# Nanobody variants against the phosphocarrier protein HPr

Target, phosphocarrier protein HPr from Bacillota: MKRYDFTITSDRGLHAQPVATLASIACKSASCVTLEYDGGEIDVSNAIRLMSACISYNDKVSLIVSGSDEDETMEKLKEIVTSQLL

Starting nanobody, numbered sequentially along the chain: AVQLQASGGGFVQPGGSLRLSCAASGFSISDYAMGWFRQAPGKEREFVSWISPHGYITYYEDSVKGRFTISRDNSKNTVYLQMNSLRAEDTATYYCAAPRFTDDVDDPGGYAYWGQGTQVTVSS

Folding the sequences together gives this model.
């Protein structure tokens, strides 16, 4: 099980483009990908739930990845986070 | 100074229960995932349990799954480990720890802050 904790520093927050990309990575993986935030936990492959959470600037979140390809999957997710959410 | 204080250990018979507490001082645990580890004499420190910063996600080593429950109370700056159905093999010093930079929850090398251990002894 791998984790990555970060704070959203993009003014747009967790908007449609990064959500769609993260969900695509999660759906194509052999891992369970979860995002934890103050309001609960969300399966990242569920783009609609992720958008509904309204995760915004300055929110502290954790990505948690567990599965056979968890290392590769986490690396792909981190690239999206660092390029689009930070 | 940052301190983690583990307590609640003791002697217990097999099948018994104990509740460990880990009180933090010098920092707030609300921003951190927290872990429990254990070490028997002559053995490496091994992973027991992990809890996410908000407490929604937990993870357990297979041999304790279903018997141990990790929890947190961020308002009290404290993490707990409820240990039920204890076995002789659970005998160890138990440590709580806070991670800083690792993305492997079960690797002791990625934890920056460690508490003083509390001894748990399971013997008939």
């Amino acid at each position: 099980m791998k984790r990555y904790d970060f704070t959203i520093t993009s003014d747009r927050g967790l908007h449609a483009q990064p959500v769609a990309t993260l969900a695509s990575i999660a759906c194509k993986s052999a891992s369970c990908v979860t995002l934890e935030y103050d309001g609960g936990e969300i399966d990242v492959s569920n783009a609609i739930r992720l958008m509904s959470a309204c995760i915004s600037y300055n929110d502290k979140v954790s990505l948690i990845v567990s599965g056979s390809d968890e290392d590769e999957t986490m690396e792909k997710l981190k690239e999206i986070v660092t390029s689009q959410l930070l | 100074a940052v301190q983690l204080q583990a307590s609640g250990g003791g002697f217990v018979q097999p099948g018994g229960s104990l509740r460990l507490s880990c009180a933090a001082s010098g920092f707030s645990i609300s921003d951190y995932a927290m872990g429990w580890f254990r070490q028997a004499p002559g053995k490496e420190r091994e992973f027991v349990s992990w809890i996410s910063p908000h407490g929604y996600i937990t993870y357990y080593e297979d041999s304790v799954k279903g018997r141990f429950t990790i929890s947190r109370d961020n308002s009290k700056n404290t993490v707990y480990l409820q240990m039920n159905s204890l076995r002789a093999e659970d005998t160890a010093t138990y440590y709580c720890a806070a991670p800083r930079f690792t993305d492997d929850v079960d690797d002791p090398g990625g934890y920056a802050y460690w508490g003083q251990g509390t001894q748990v002894t399971v013997s008939s």

All structures and outcomes described here were computed, and none was measured.

## 1. S52Y and Y59W

The predicted interaction of the S52Y/Y59W mutant lost strength against the starting nanobody, which remained the working design. In the binder's CDR2, S52 had hydrogen-bonded to target E36 and Y59 had rested against target M1. The mutant could not be placed reliably. Larger rings may have crowded these sites, but neither mutation was tested alone.

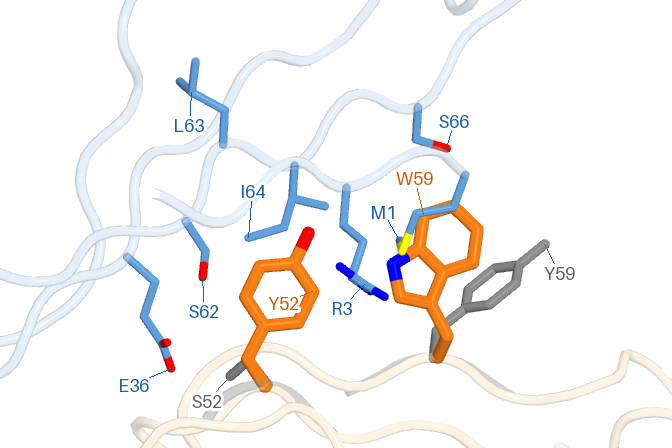
S52Y and Y59W overlaid on the earlier pose near target M1 and E36, with old side chains gray, new ones orange and target residues blue. In every panel, a dashed line is a polar contact in that particular model; only those that persist from model to model count as bonds in the text.

## 2. G55M and D103I

Our calculations indicated that G55M with D103I disfavored complex formation. Binder G55 in CDR2 and D103 in CDR3 had made main-chain hydrogen bonds to target E36 and R3, respectively. The new residues could in principle do the same, and without a dependable pose the loss went unexplained.

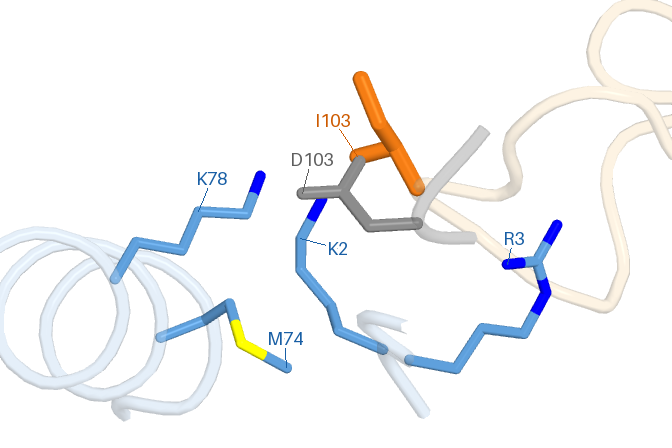
D103I superimposed on the earlier pose beside target K2, R3 and K78.

## 3. D31T and H54S

Predicted affinity decreased following D31T and H54S, with the working design as reference. Binder D31 in CDR1 had formed a salt bridge with target K60, while H54 in CDR2 lay against target E36, Y37 and D38. The mutant's position was uncertain, but losing either the charge or the ring could have contributed.

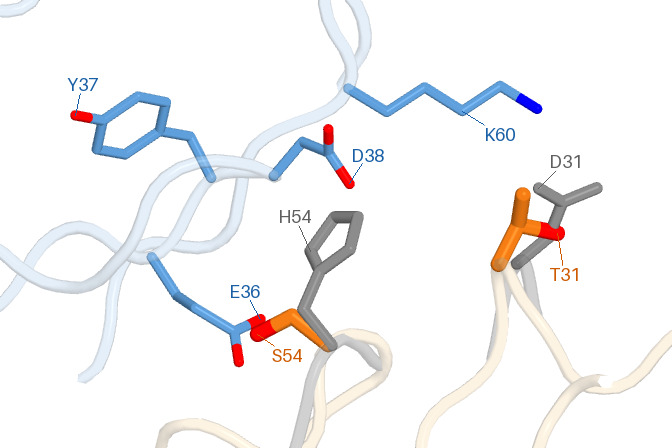
H54S and D31T on the earlier pose, with target E36, Y37, D38 and K60.

## 4. P53G, H54S and D103Y

Combining P53G, H54S and D103Y gave a weaker modelled interaction than the working design. Binder P53 in CDR2 had only grazed target D5, E36 and S62, whereas H54 covered target E36 to D38 and D103 bonded to the target backbone at R3. No clear binding mode emerged. A more flexible CDR2 with less surface was one possible cause.

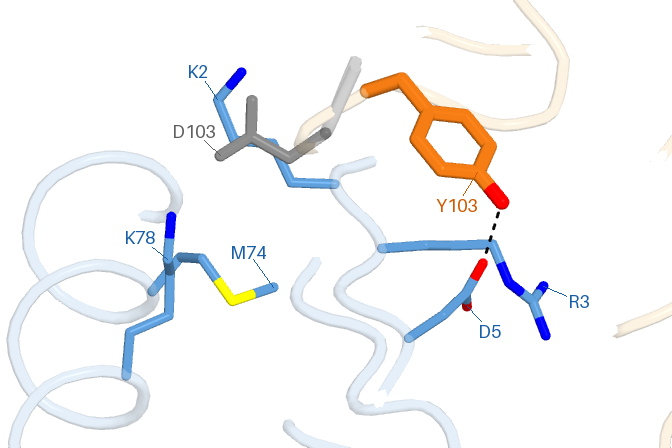
D103Y near target K2, R3, M74 and K78.

## 5. P53I

P53I favored complex formation in the calculations and was carried into the working design. Where proline had made marginal contact, isoleucine packed against target D5, suggesting that it filled the space beside this strand better. Binder H54 also gained a hydrogen bond to the backbone of target K60, and binder D104 settled against target K2.

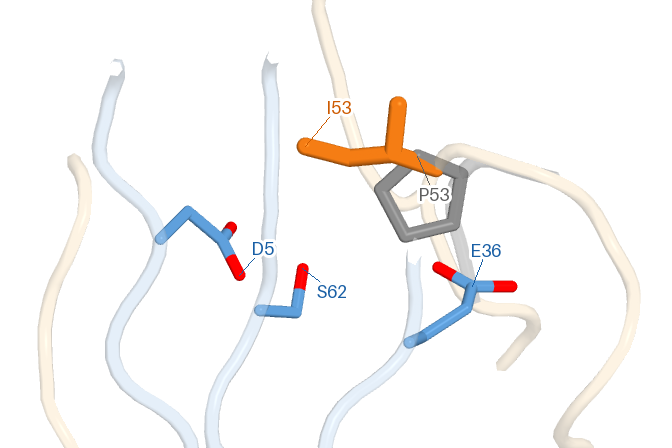
P53I beside target D5, E36 and S62.

## 6. V105M

Computed affinity fell after V105M, and the working design kept valine. This CDR3 residue had contacted both M1 and R3 of the target, whereas methionine retained only M1. A new contact between binder A33 and target R3 did not compensate. The compact, branched valine probably fitted the target's N-terminal strand better.

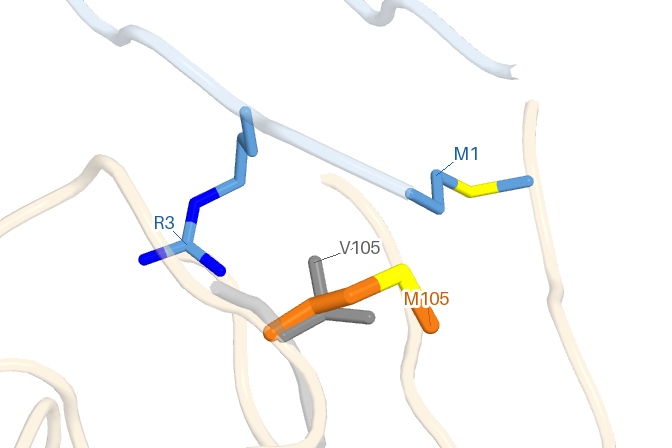
V105M next to target M1 and R3.

## 7. D103L

The D103L mutant lost predicted binding strength against the working design. In that design, binder D103 touched target K2 and formed a salt bridge with target K78, despite the like charge of target E75 nearby. Leucine kept the backbone bond to target R3 and packed against that residue, but this apparently did not repay the lost ion pair and K2 contact.

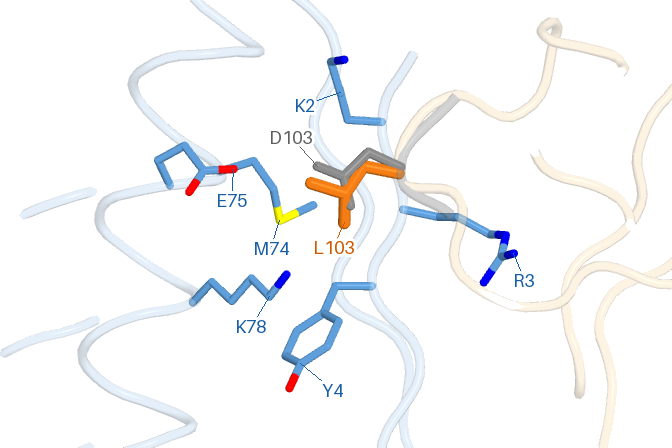
D103L among target K2, R3, E75 and K78.

## 8. G55N, P99S and D103P

By our calculations, G55N, P99S and D103P together strongly disfavored complex formation. Binder G55 had bonded to target E36, while P99 and D103 in CDR3 engaged target R3. No trustworthy pose was obtained. Proline lacks an amide hydrogen and restricts the backbone, so it may have disrupted pairing with R3, although its effect was not isolated.

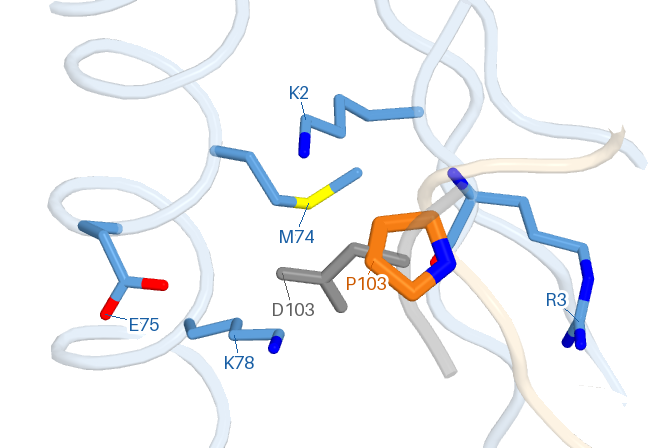
D103P laid over the earlier pose near target K2, R3 and K78.

## 9. I53L and P99A

Predicted affinity increased following I53L and P99A, and this mutant became the working design. Binder residue 53 exchanged its contact with target D5 for packing against K60 and a backbone hydrogen bond to E36. Alanine at 99 gave up most of proline's contact with target R3. Elsewhere in CDR3, T102 gained hydrogen bonds to target R3 and K78, and G110 gained one to R3.

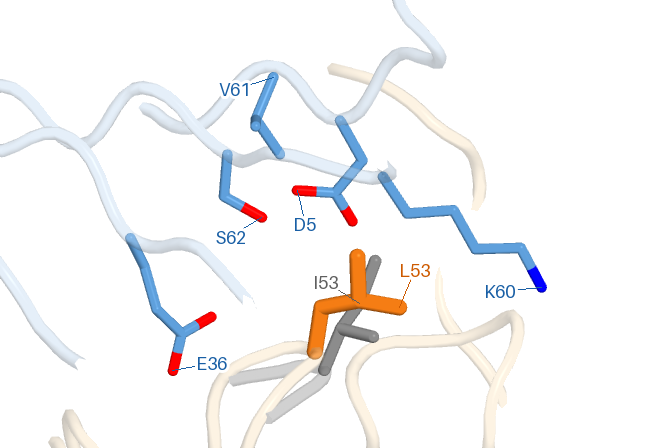
I53L with target D5, E36, K60, V61 and S62.

## 10. L53I

The modelled interaction weakened with L53I, so leucine was retained. Isoleucine returned to target D5 and lost the E36 and K60 contacts, while binder W50 parted from target M1. This single reversion isolated an advantage for leucine. Because the two residues are isomers, shape probably mattered more than size.

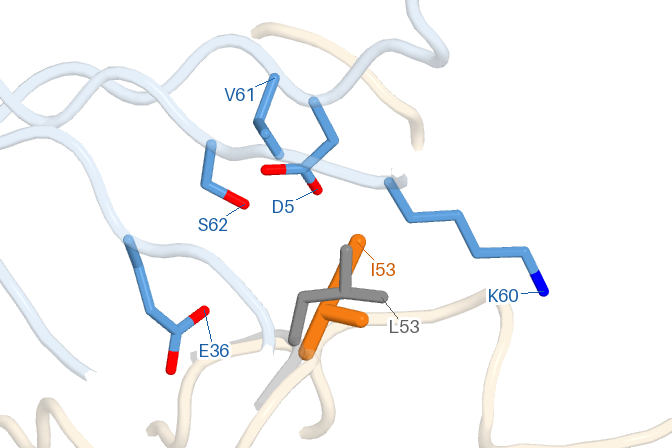
L53I near target D5, E36 and K60.

## 11. W50Q, G55H and A99Y

The calculations showed W50Q, G55H and A99Y to be highly unfavorable for complex formation. Binder W50 in CDR2 had spanned target M1, R3 and I64, G55 had bonded to target E36, and A99 had just reached target R3. The mutant had no well-defined pose. Removing the broad indole or enlarging two small residues could each have been costly.

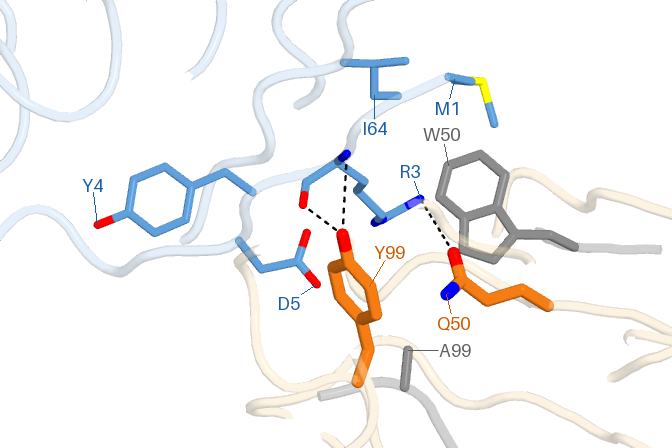
W50Q and A99Y beside target M1, R3 and I64.

## 12. S52N and D104N

Expected affinity dropped sharply from that of the working design after S52N and D104N. Binder S52 had hydrogen-bonded to target E36, and D104 in CDR3 had paired with target K2 while lying near the acidic E70 and D71. Any relief of repulsion may have been outweighed by the lost salt bridge or a poorer fit at 52, but the mutant's geometry was unresolved.

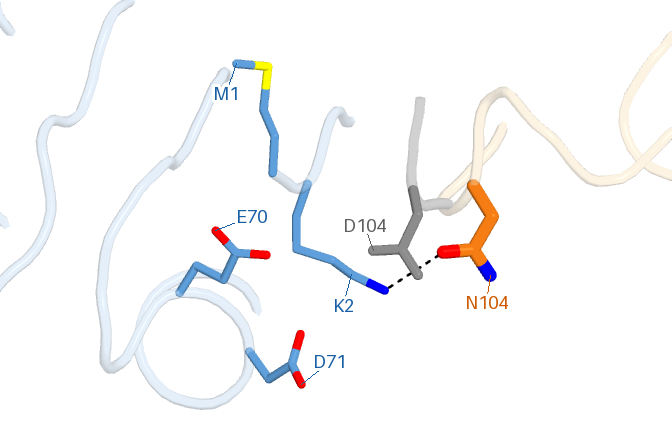
D104N with target M1, K2, E70 and D71.

## 13. T102Q and D103W

The T102Q/D103W mutant was predicted to interact far more weakly than the working design. In CDR3, glutamine kept threonine's packing against target Y4 and its hydrogen bond to K78, but lost the bond to the backbone of target R3. Tryptophan preserved the main-chain pairing at 103. These modest contact changes did not account for so large a decline.

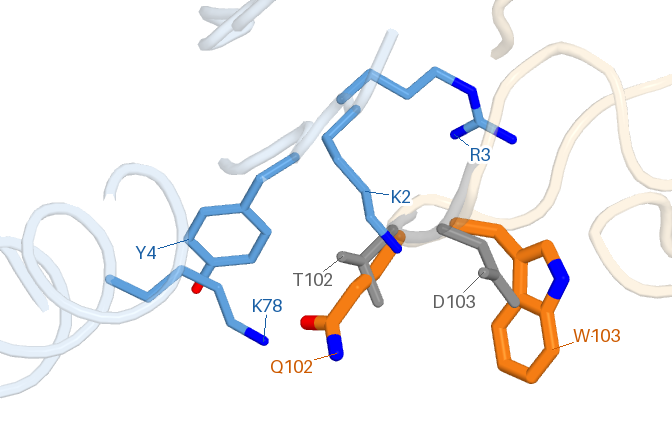
T102Q and D103W near target K2, R3, Y4 and K78.

## 14. L53F, Y56L and I57M

Our calculations indicated that L53F, Y56L and I57M greatly disfavored association. In the working design, these CDR2 residues lay against target K60, the turn around D38 to G40, and the T34/E41/I64 surface, respectively. The mutant could not be positioned with confidence, possibly because three neighboring packing surfaces were reshaped at once.

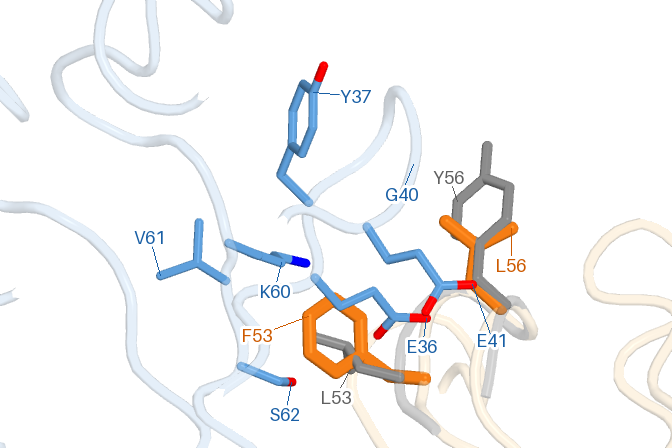
Y56L and L53F overlaid on the earlier pose near target E36, G40 and K60.

## 15. D31E, D103K and G110K

Modelled affinity decreased steeply following D31E, D103K and G110K. Binder D31 had paired with target K60, and both D103 and G110 had made backbone bonds to target R3. No reliable pose was found. Two added lysines may have been repelled by target K2, R3 and K78, though a cost from the longer acid at 31 could not be excluded.

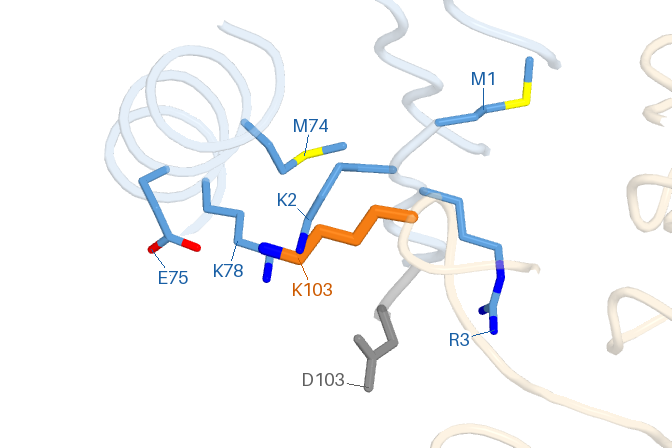
D103K on the earlier pose among target K2, R3, E75 and K78.

## 16. Y56F

The Y56F mutant roughly kept the predicted strength of the working design, which retained tyrosine. Phenylalanine preserved the backbone bond to target E36 and the packing against E36, D38, G39 and G40. It lost only the hydrogen bond to the backbone of target D38, suggesting that the hydroxyl contributed little.

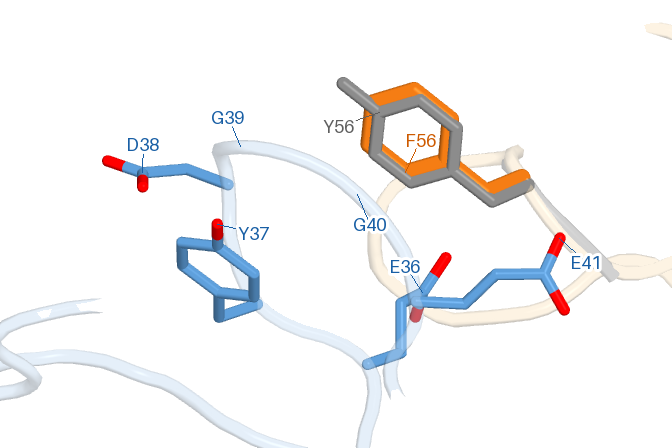
Y56F against target residues E36 to E41.

## 17. L53V, Y56E and G110Y

Complex formation was computed to be much less favorable with L53V, Y56E and G110Y. Binder L53 had contacted target K60, Y56 had covered the turn at target D38, and G110 had bonded to target R3. Glutamate at 56 would face the target's acidic E36, D38 and E41. Repulsion was therefore plausible, but three mutations and an uncertain pose prevented attribution.

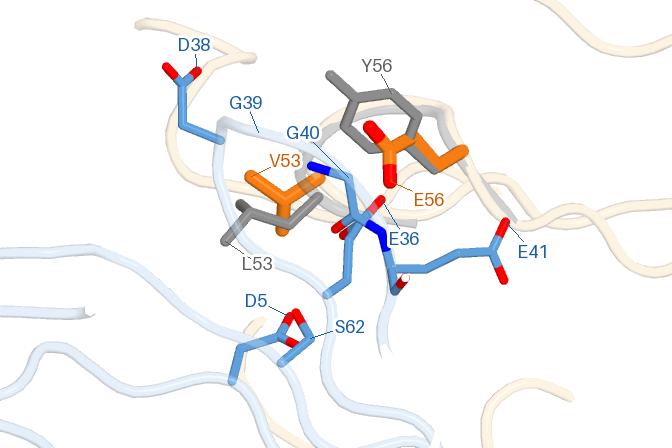
Y56E and L53V superimposed on the earlier pose near target D5, E36, D38 and E41.

## 18. R100Q

Predicted affinity was approximately maintained following R100Q, and the working design was unchanged. Binder R100 in CDR3 had made a backbone hydrogen bond to target R3, which glutamine merely brushed. Neither that bond nor the positive charge appeared essential.

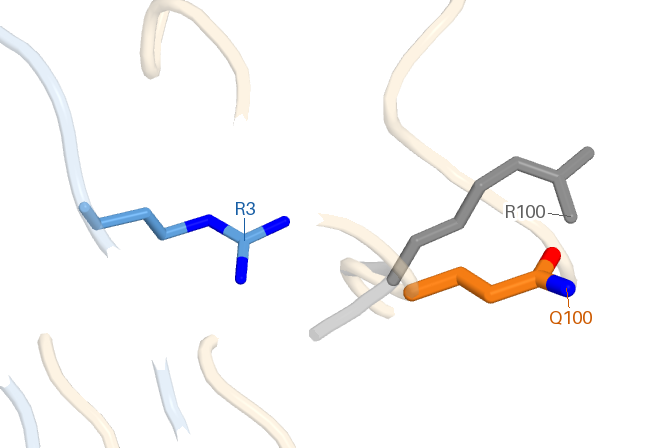
R100Q beside target R3.

## 19. A99P, R100Q and F101G

The modelled interaction gained strength with A99P, R100Q and F101G, and all three were kept. Binder P99 restored packing against target R3, while Q100 gave up its bond to that residue. Binder F101 had paired with the backbone of target D5, whereas glycine bonded to R3 instead.

Binder L53 gained contact with target V61, and T102 with target M74 and K78, although T102 and G110 lost their bonds to R3. Glycine and proline may have let CDR3 settle into a better fit, but the gain could be assigned only to the combination.

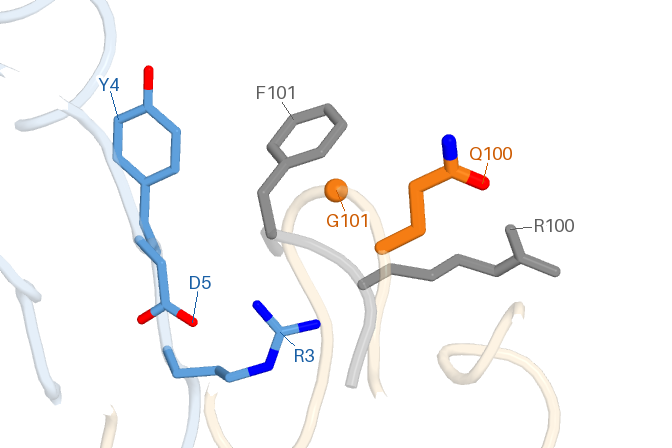
F101G and R100Q near target R3, Y4 and D5.

## Final design and target preferences

Mutant 19 ranked highest, with predicted binding far better than that of the start. It differed from the starting nanobody by P53L, R100Q and F101G.

Final sequence: AVQLQASGGGFVQPGGSLRLSCAASGFSISDYAMGWFRQAPGKEREFVSWISLHGYITYYEDSVKGRFTISRDNSKNTVYLQMNSLRAEDTATYYCAAPQGTDDVDDPGGYAYWGQGTQVTVSS

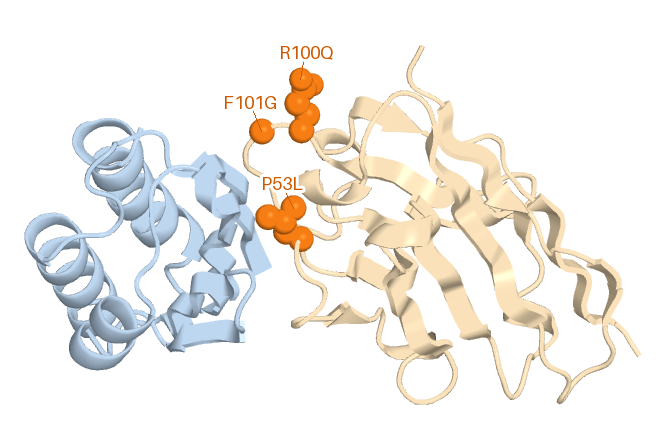
The whole final complex, with the target pale blue, the binder pale orange and side chains that differ from the start as orange spheres.

The predictions favored a binder that held two stretches of the target's sheet through backbone hydrogen bonds. Binder residues 53 to 56 engaged target E36, assisted by the small hydroxyl side chain of S52. Binder G101, D103 and V105 engaged target M1 and R3.

Around these bonds, the clearest side-chain preferences in the binder were leucine over isoleucine, and isoleucine over proline, at 53, valine over methionine at 105, and aspartate over leucine at 103. Either tyrosine or phenylalanine served at 56, and either arginine or glutamine at 100. The best model also kept acids at 31 and 104 opposite target K60 and K2, ring-bearing or hydrophobic residues at 50, 54, 57 and 59, and threonine at 102 against target Y4, M74 and K78. Support for these was less direct, since they were changed only in combinations.

The predictions argued against combinations that enlarged binder S52, G55 or G110, removed the rings at 50, 54 or 56, or placed like charges beside the target's acidic turn or its basic K2/R3/K78 patch. Every mutant that replaced binder D103 ranked below its working design.